The target is an RNA ligase family protein: MPKRVEMPGFIKPQLVTLKTKAPKGDQWLHEIKYDGYRIQVHLNRGRTKVFTRNGLDWTKRFTEIAGALAIPGEAIIDGEVVVVHEGRTNFSELQAELAAERQGRLVYYAFDLLWRDGDLRKLPQINRKQLLLDLLGENAVELPVLYSEHLVGDGQKMFEHAAKLNWEGIIAKRADAPYRSERNEDWLKIKAVHTGKFPVVGFIKDPSGVAALYLGKQQAKTSSI

The starting binder is a nanobody, numbered sequentially along its chain: QVQLQESGGGLVQTGGSLRLSCKASGRTSSNYPMAWSRQAPGKQREFVASILWSDDITYYSGSVKGRFTVSRDNAKETVYLQMNDLKPEDSAVYYCAAGDIELLPWLLHGFDYWGRGTQVTVSS

This is the structural model for those sequences.
């Protein structure tokens, strides 16, 4: 049976700090900011619980995702549930799917592993992501669960691409940081504002007004053709 | 409608190199973002690299950055993956994908067109 180090209950999620531009350097991992619900999955020797950002038990709404994560032993996975439409997350369709008590369109992007038969939160971010990838692969986890890919390095290029395509933004995570249930500088959100705007200075009402609406008007430009 | 065919896989020793090709038939446009992914036994499919036509923009996963180079020959409608300094953990089936210009080229789930894959095996 569990030792004195038992699997904890709901872990308060790590929070982001809003920034105006993506940090530079290979010490940063960059992930897309998914537009959905932050969901924490608890696996405990055959029993599964699924918690919302605020710790509400929503297990019954996510039985297909929970079933895809039928992994032996103990684990706590952090991630985002979305609905994808035409290559993009769509929050309104996610809400509609859940309100109709349907699960067929739900996708879970797993992006962190906090527990695996022991506490992983002290490990570096990049190590926790590797352990997560290994866990999902070793257990043949498939759709509707996906690993959230990251890019290393120039996150500003990634952000500008994502913002041009009307994504919410990106999350930059320090590769060497532990998981902490707080807001600090280890997870940064670089946010596009007003759908199609590019918040290069951090606030949309900044008098500089540079380019935000400009990016919003750059649909699929033929120059890329 | 586009069809993708990968080639160039094979057996190679650790430290060696391979060049993969992905021919896109049924299309003449170079508008599609093109991506490489891979899947090893016991692993989920993962992003490797991608290339966009405009601005010659490329993206790489952290595991291959600095070792792999993606490139494109628009006249031949072919994308290449030059893989250098290969390691046993690079062993996988490599897949080519193409999607709409509105796709994020590192988010594989949304890609519409996939090749059948080519096996790369790196021996120790």
């Amino acid at each position: 049976m569990p030792k004195r180090v038992e699997m904890p209950g709901f872990i308060k999620p790590q929070l982001v700090t809003l920034k105006t531009k993506a940090p530079k350097g290979d010490q940063w991992l960059h992930e897309i900011k998914y537009d959905g619900y932050r969901i924490q999955v608890h696996l405990n020797r055959g029993r599964t619980k699924v918690f919302t950002r605020n710790g509400l038990d929503w297990t019954k709404r996510f039985t297909e995702i929970a079933g895809a994560l039928a992994i032996p032993g103990e684990a706590i996975i952090d991630g985002e549930v979305v609905v994808v439409h035409e290559g993009r997350t769509n929050f309104s369709e996610l809400q509609a799917e859940l309100a109709a008590e349907r699960q067929g369109r739900l996708v879970y992007y797993a992006f962190d592993l906090l527990w695996r038969d022991g506490d992983l939160r002290k490990l570096p971010q990049i190590n926790r992501k590797q352990l997560l990838l290994d866990l999902l692969g070793e257990n043949a986890v498939e759709l509707p669960v996906l690993y959230s890919e990251h890019l290393v390095g120039d996150g500003q290029k990634m952000f500008e691409h994502a913002a041009k395509l009307n994504w919410e933004g990106i999350i930059a995570k320090r590769a060497d940081a532990p998981y902490r249930s707080e807001r600090n500088e280890d997870w940064l959100k670089i946010k596009a504002v007003h759908t199609g705007k590019f918040p290069v200075v951090g606030f949309i009402k900044d008098p500089s007004g540079v380019a935000a609406l400009y990016l919003g008007k750059q649909q699929a430009k033929t120059s890329s053709i | 409608q586009v069809q993708l065919q990968e080639s160039g896989g094979g057996l190679v020793q650790t430290g060696g190199s391979l060049r993969l090709s992905c021919k896109a038939s049924g299309r003449t446009s170079s508008n599609y973002p093109m991506a490489w992914s891979r899947q090893a036994p016991g692993k989920q499919r993962e992003f490797v690299a991608s290339i966009l036509w405009s601005d010659d923009i490329t993206y790489y996963s952290g595991s291959v950055k600095g070792r792999f180079t993606v490139s494109r020959d628009n006249a031949k409608e072919t994308v290449y993956l030059q893989m250098n300094d290969l390691k046993p953990e690079d062993s996988a089936v490599y897949y080519c994908a193409a999607g709409d210009i509105e796709l994020l080229p590192w988010l594989l789930h949304g890609f519409d067109y996939w090749g059948r894959g080519t096996q790369v095996t790196v021996s120790s």

Every structure and effect on binding described here comes from computational prediction, not from laboratory measurement.

## Variant 1: position 57

The first change is isoleucine 57 to leucine, in the binder's CDR2, and the prediction is essentially unaltered binding. Ile57 only grazes target Lys157; after a shift in pose, Leu57 grazes target His161 instead. Neither isomer appears to contribute much, and the starting design remains the baseline.

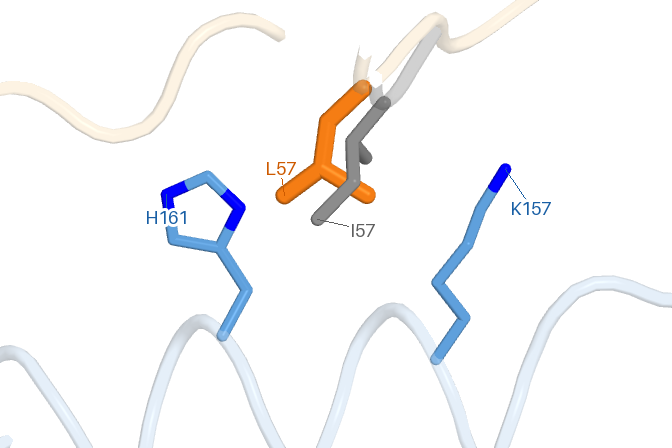
Isoleucine 57 to leucine, with the old side chain in gray, the new one in orange, and target Lys157 and His161 in blue. Here and below, any dashes link polar atoms that lie close in one sampled model; only those that persist from model to model count as bonds in the text.

## Variant 2: position 106

For tryptophan 106 to phenylalanine, in CDR3, the predicted verdict is reduced binding. Trp106 rests against target Leu151, Met158 and His161. In a shifted pose, the smaller ring keeps the first two and reaches target Glu31, Ile32 and Glu149, but leaves His161.

Binder Pro105 also loses that histidine, although binder Glu102 gains a hydrogen bond to it. The new contacts apparently cannot replace the fit of the broad indole ring.

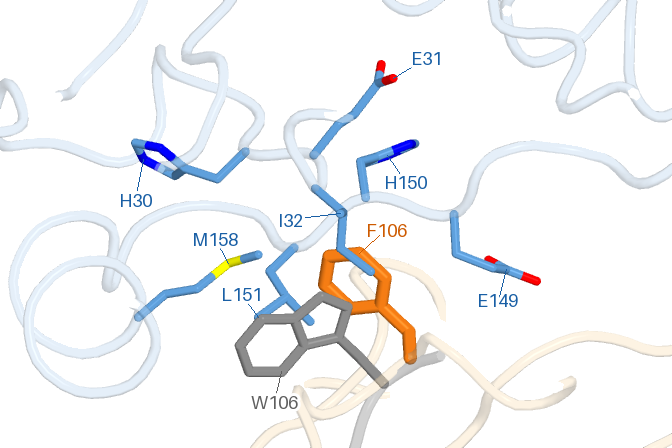
Tryptophan 106 to phenylalanine, with target residues including Ile32, Glu149, Leu151 and Met158.

## Variant 3: position 29

Bearing serine 29 to isoleucine in CDR1, the binder is predicted to bind less strongly. Neither residue makes lasting contact with the target. The pose moves, but the contacts do not explain the loss, and serine stays.

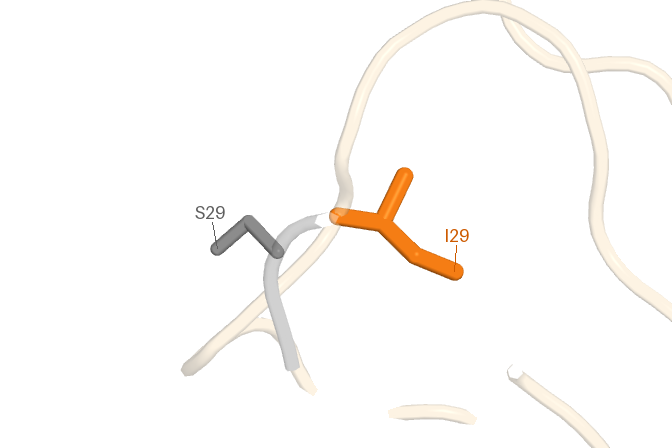
Serine 29 to isoleucine, with the old binder overlaid on the new pose and no target residue close enough to draw.

## Variant 4: position 53

After tryptophan 53 to phenylalanine, in CDR2, the binder is expected to hold the target about as tightly as the baseline does. Neither ring engages the target consistently, which may be why the smaller one is tolerated. The change is not kept.

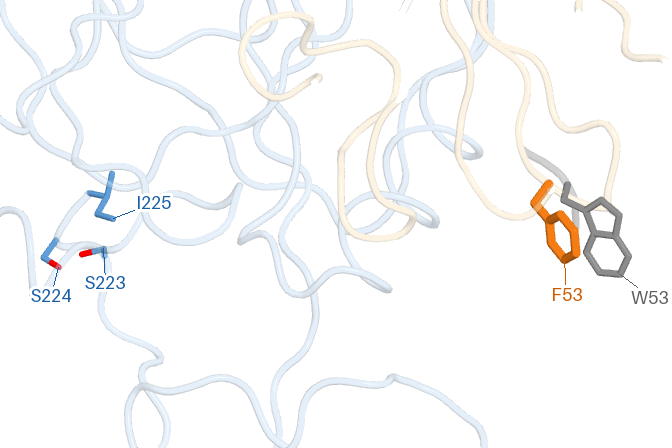
Tryptophan 53 to phenylalanine, with target Ser223, Ser224 and Ile225.

## Variant 5: position 106

In this binder, tryptophan 106 to valine reduces predicted binding. The pose shifts, and valine touches target Ile32, Glu149 and Leu151 while giving up Met158 and His161. Binder Tyr59 picks up the methionine, but binder Pro105 again loses the histidine. Both smaller replacements thus sacrifice the same packing, suggesting that tryptophan's reach matters beyond its hydrophobicity.

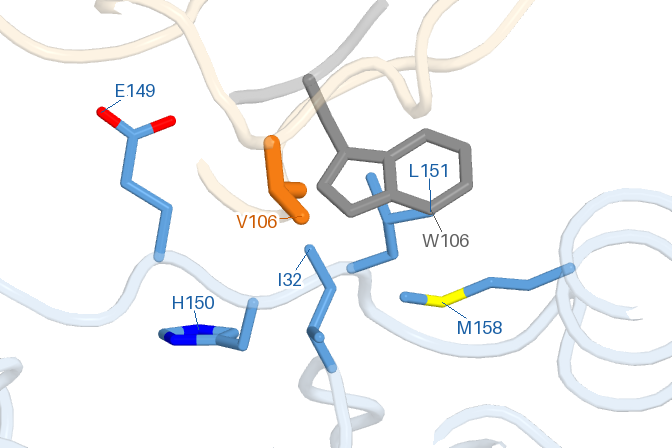
Valine in place of tryptophan 106, with the old binder overlaid on the new pose, among target residues including Ile32, Leu151 and Met158.

## Variant 6: position 104

The computed affinity for leucine 104 to methionine, in CDR3, shows a decline from the baseline. Leu104 sits in a largely hydrophobic pocket formed by target Ile32, His161, Ala162, Leu165 and Trp167. Methionine keeps all these partners, and binder Trp106 gains target Ile32, so contacts alone do not account for the result. A flexible, unbranched chain may fit less snugly or cost more to immobilize.

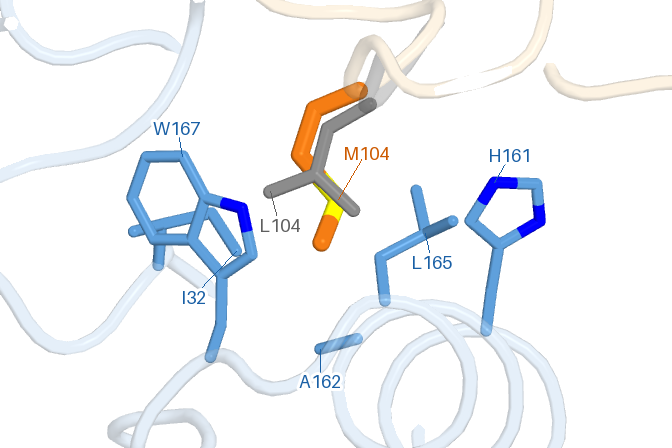
Leucine 104 to methionine, with target Ile32, His161, Ala162, Leu165 and Trp167.

## Variant 7: position 104

Next comes leucine 104 to tryptophan, and the prediction is weaker binding. Within the target pocket, the indole retains only Ile32 and Trp167. As the pose shifts, binder Leu103 meets target Gly87 and binder Trp106 meets target Ile32, but binder Tyr59 loses its hydrogen bond to target His161. The ring probably cannot settle where leucine does.

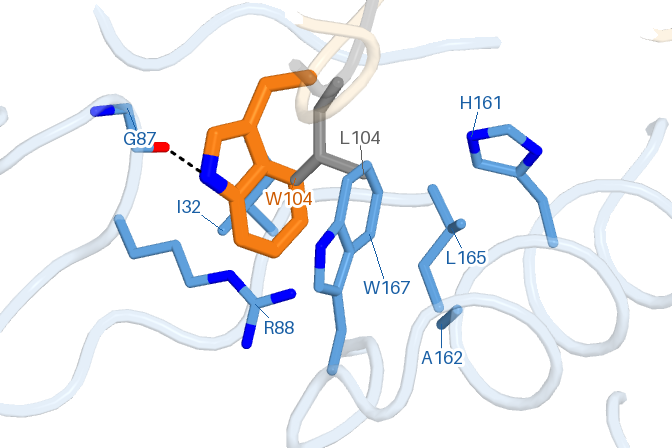
Leucine 104 to tryptophan, with target residues including Ile32, Gly87, His161 and Trp167.

## Variant 8: position 104

The computed verdict on leucine 104 to tyrosine is greatly reduced binding. Tyrosine lies against target Ile32, Gly87 and Trp167, abandoning His161, Ala162 and Leu165. In the altered pose, binder Trp106 gains target Ile32, Glu149 and Trp167, but target His161 loses both its packing with that tryptophan and its hydrogen bond with binder Tyr59.

Tyrosine is smaller than tryptophan yet fares worse, so shape and the polar hydroxyl may matter as well as volume. The baseline keeps leucine.

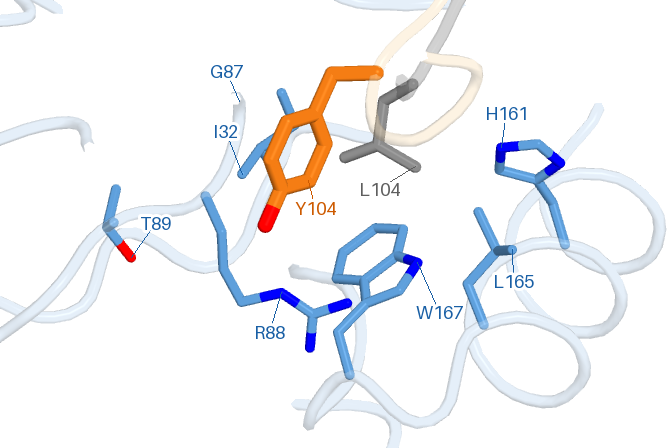
Leucine 104 to tyrosine, with target residues including Ile32, Gly87, His161 and Trp167.

## Variant 9: position 101

With isoleucine 101 changed to tryptophan in CDR3, the binder has about the same predicted binding strength. Although the pose shifts, both residues merely brush target Leu165. The added bulk seems to find nothing useful to fill and is not retained.

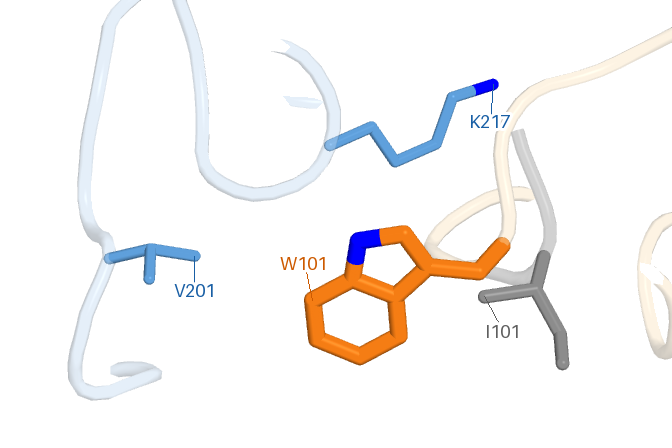
Isoleucine 101 to tryptophan, with the old binder overlaid on the new pose and target Val201 and Lys217 shown.

## Variant 10: position 59

After tyrosine 59 to serine, in CDR2, the binder is predicted to hold on far more loosely than the baseline. Tyr59 lies against target Leu151, Lys157 and His161 and forms a hydrogen bond with the histidine. The serine variant cannot be placed reliably on the target, so its contacts are unknown. Serine keeps a hydroxyl but lacks the ring, which likely supplies both packing surface and reach.

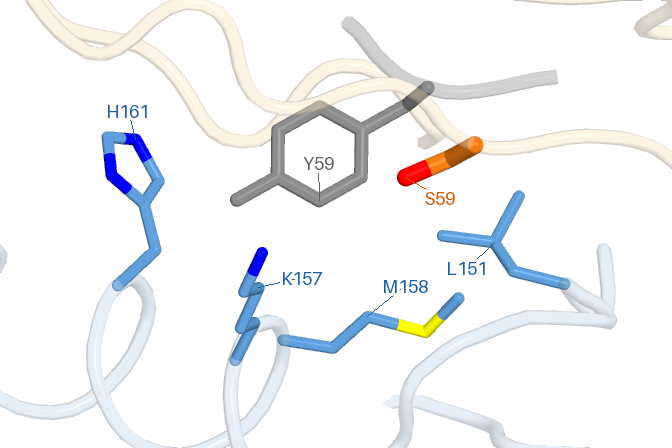
Tyrosine 59 to serine, with target Leu151, Lys157, Met158 and His161.

## Variant 11: position 101

In this binder, isoleucine 101 to leucine does not appreciably alter modelled binding. The pose moves, but contact with target Leu165 remains marginal. As with tryptophan, the position appears tolerant because it is peripheral, and the baseline stands.

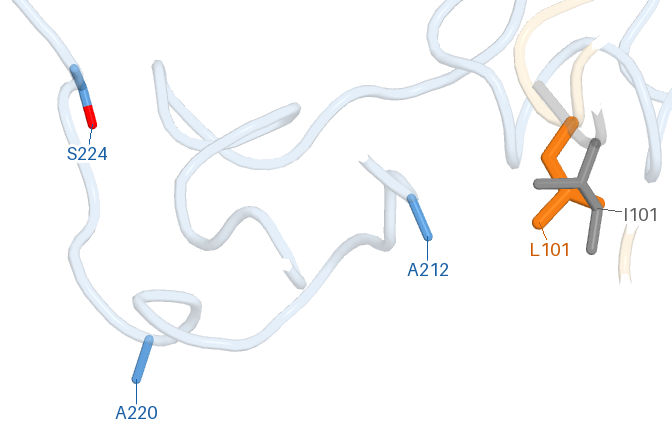
Isoleucine 101 to leucine, with target Ala212, Ala220 and Ser224.

## Variant 12: position 58

Predicted affinity for threonine 58 to glutamate, in CDR2, shows no real departure from the baseline. Both residues form a hydrogen bond to target Lys157 through their backbone, despite a shift in pose. Such a bond need not depend on the side chain, which plausibly explains the tolerance. Threonine stays.

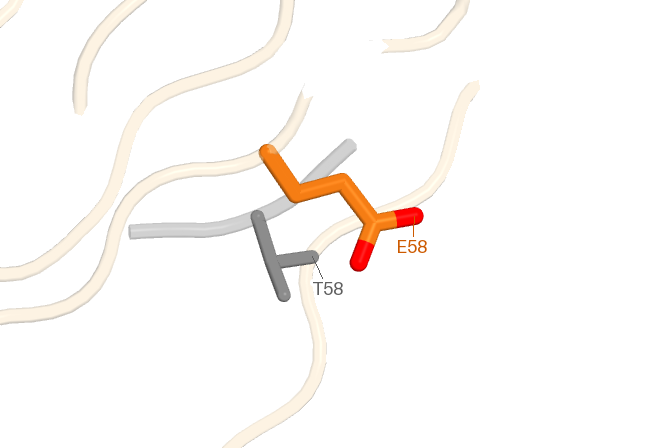
Threonine 58 to glutamate, with no target residue near enough to show.

## Variant 13: position 110

The next change is glycine 110 to glutamine, in CDR3, and the prediction is enhanced binding. Glycine has no persistent target contact, whereas glutamine's long, amide-tipped side chain forms a hydrogen bond to the backbone of Gly87 in a target loop.

The pose also adjusts. Binder Gln44 gains a hydrogen bond to the backbone of target Leu136, and binder His109 gains packing and a hydrogen bond with target Tyr109. The benefit may come from these contacts together. This variant becomes the baseline.

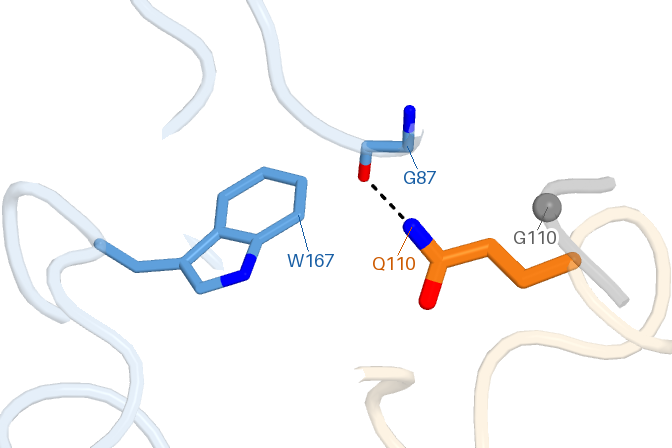
Glycine 110 to glutamine, with target Gly87 and Trp167.

## Variant 14: position 108

For leucine 108 to asparagine, in CDR3, the predicted verdict is binding on a par with the new baseline. Leucine forms a hydrogen bond to target Glu149 through its backbone, while asparagine uses its side chain. Trading one bond for another seems to offer no net gain, so leucine stays.

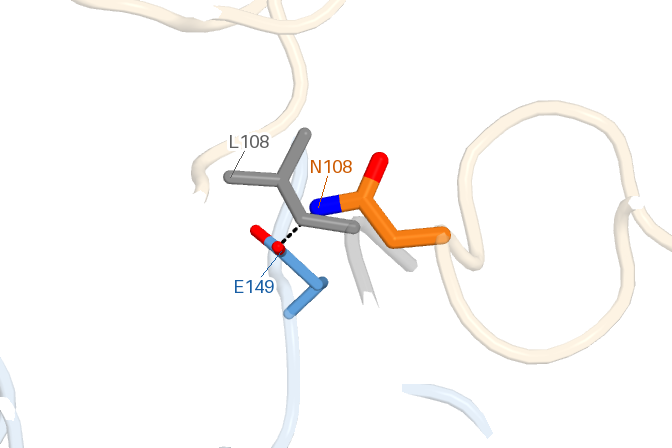
Leucine 108 to asparagine, with target Glu149.

## Variant 15: position 103

Bearing leucine 103 to threonine in CDR3, the binder is expected to bind more strongly. Leu103 only skims target His161 and Leu165, and Thr103 skims just the latter. Its binder neighbor Leu104, however, regains packing against target Leu165 that the baseline lacks. The smaller, more polar residue may therefore help indirectly, by letting the loop seat that leucine. The change joins Gln110 in the baseline.

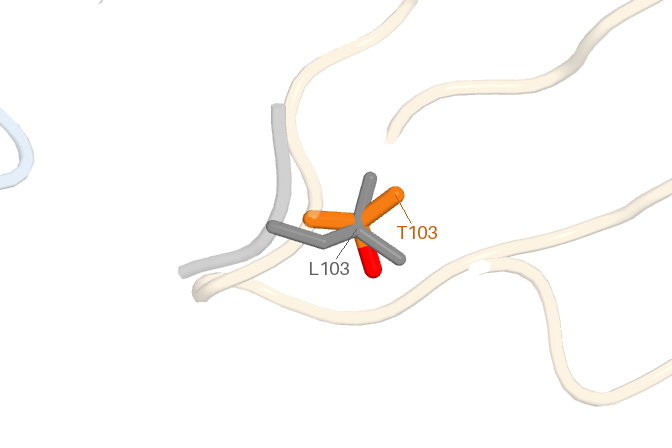
Leucine 103 to threonine, with no target residue close enough to draw.

## Variant 16: position 104

After leucine 104 to glycine, the binder's predicted hold is far looser than the baseline's. Packing against target Ile32, Ala162, Leu165 and Trp167 dwindles to a faint touch on Leu165, and binder Gln44 loses its bond to the backbone of target Leu136. Glycine presumably leaves the pocket empty and may loosen the loop. Every replacement tried here points to a preference for leucine's size and shape.

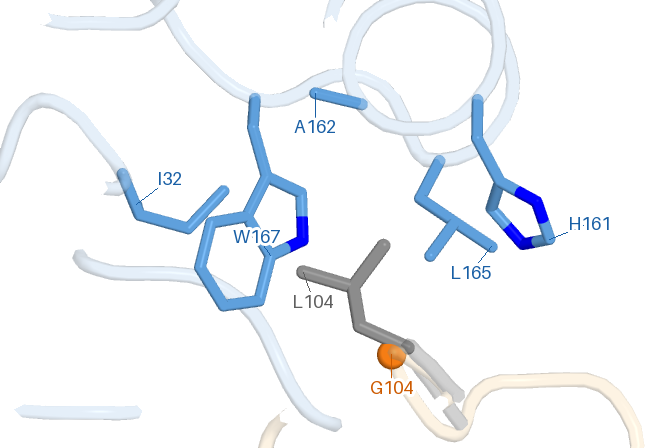
Leucine 104 to glycine, with target Ile32, His161, Ala162, Leu165 and Trp167.

## Variant 17: position 111

In the binder's CDR3, phenylalanine 111 to tyrosine leaves computed binding about the same. Neither ring stays in contact with the target, so the added hydroxyl appears to have no partner there. The change is not adopted.

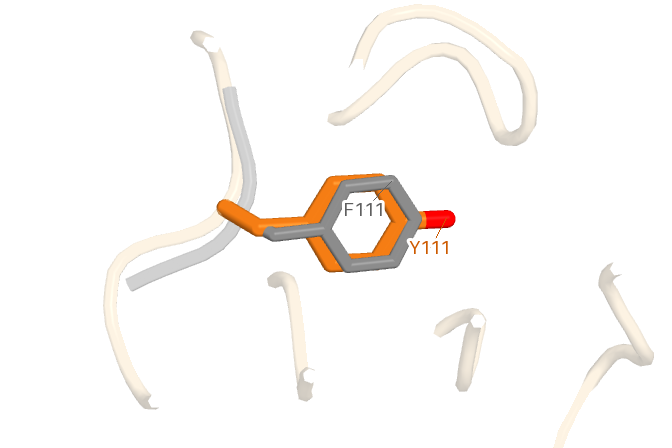
Phenylalanine 111 to tyrosine, with no target residue near enough to show.

## The resulting design

The best design is variant 15, which combines glycine 110 to glutamine with leucine 103 to threonine and is predicted to bind far better than the start, with a confidently modelled interface.

Its sequence is: QVQLQESGGGLVQTGGSLRLSCKASGRTSSNYPMAWSRQAPGKQREFVASILWSDDITYYSGSVKGRFTVSRDNAKETVYLQMNDLKPEDSAVYYCAAGDIETLPWLLHQFDYWGRGTQVTVSS

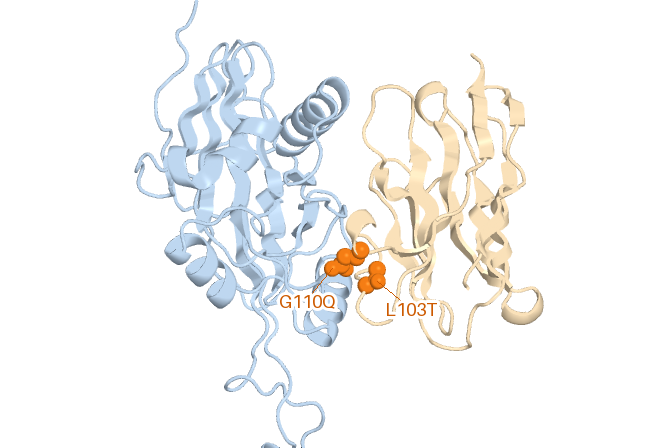
The final complex, with the target in pale blue, the binder in pale orange, and the changed side chains, Thr103 and Gln110, as orange spheres.

The predictions favor a binder that fits the target's hydrophobic surface around the helix carrying His161. Three binder positions appear to anchor it: a branched, aliphatic leucine at 104 for the pocket, a broad tryptophan at 106 spanning target Leu151, Met158 and His161, and a tyrosine at 59 offering both a ring and a hydrogen bond.

Around this core, they favor glutamine at binder position 110 to reach the target backbone, and threonine over leucine at 103. The model also pairs binder Lys65 with target Asp26 and Asp154, and binder Glu102 with target Arg88, in salt bridges, while binder Gln44 and His109 add packing and hydrogen bonds, although no variant tests these four positions.

The changes tried at binder positions 53, 57, 58, 101, 108 and 111 make little predicted difference. The predictions argue against shrinking the binder's Tyr59 or Trp106, replacing its Leu104 with methionine, an aromatic residue or glycine, and placing isoleucine at position 29.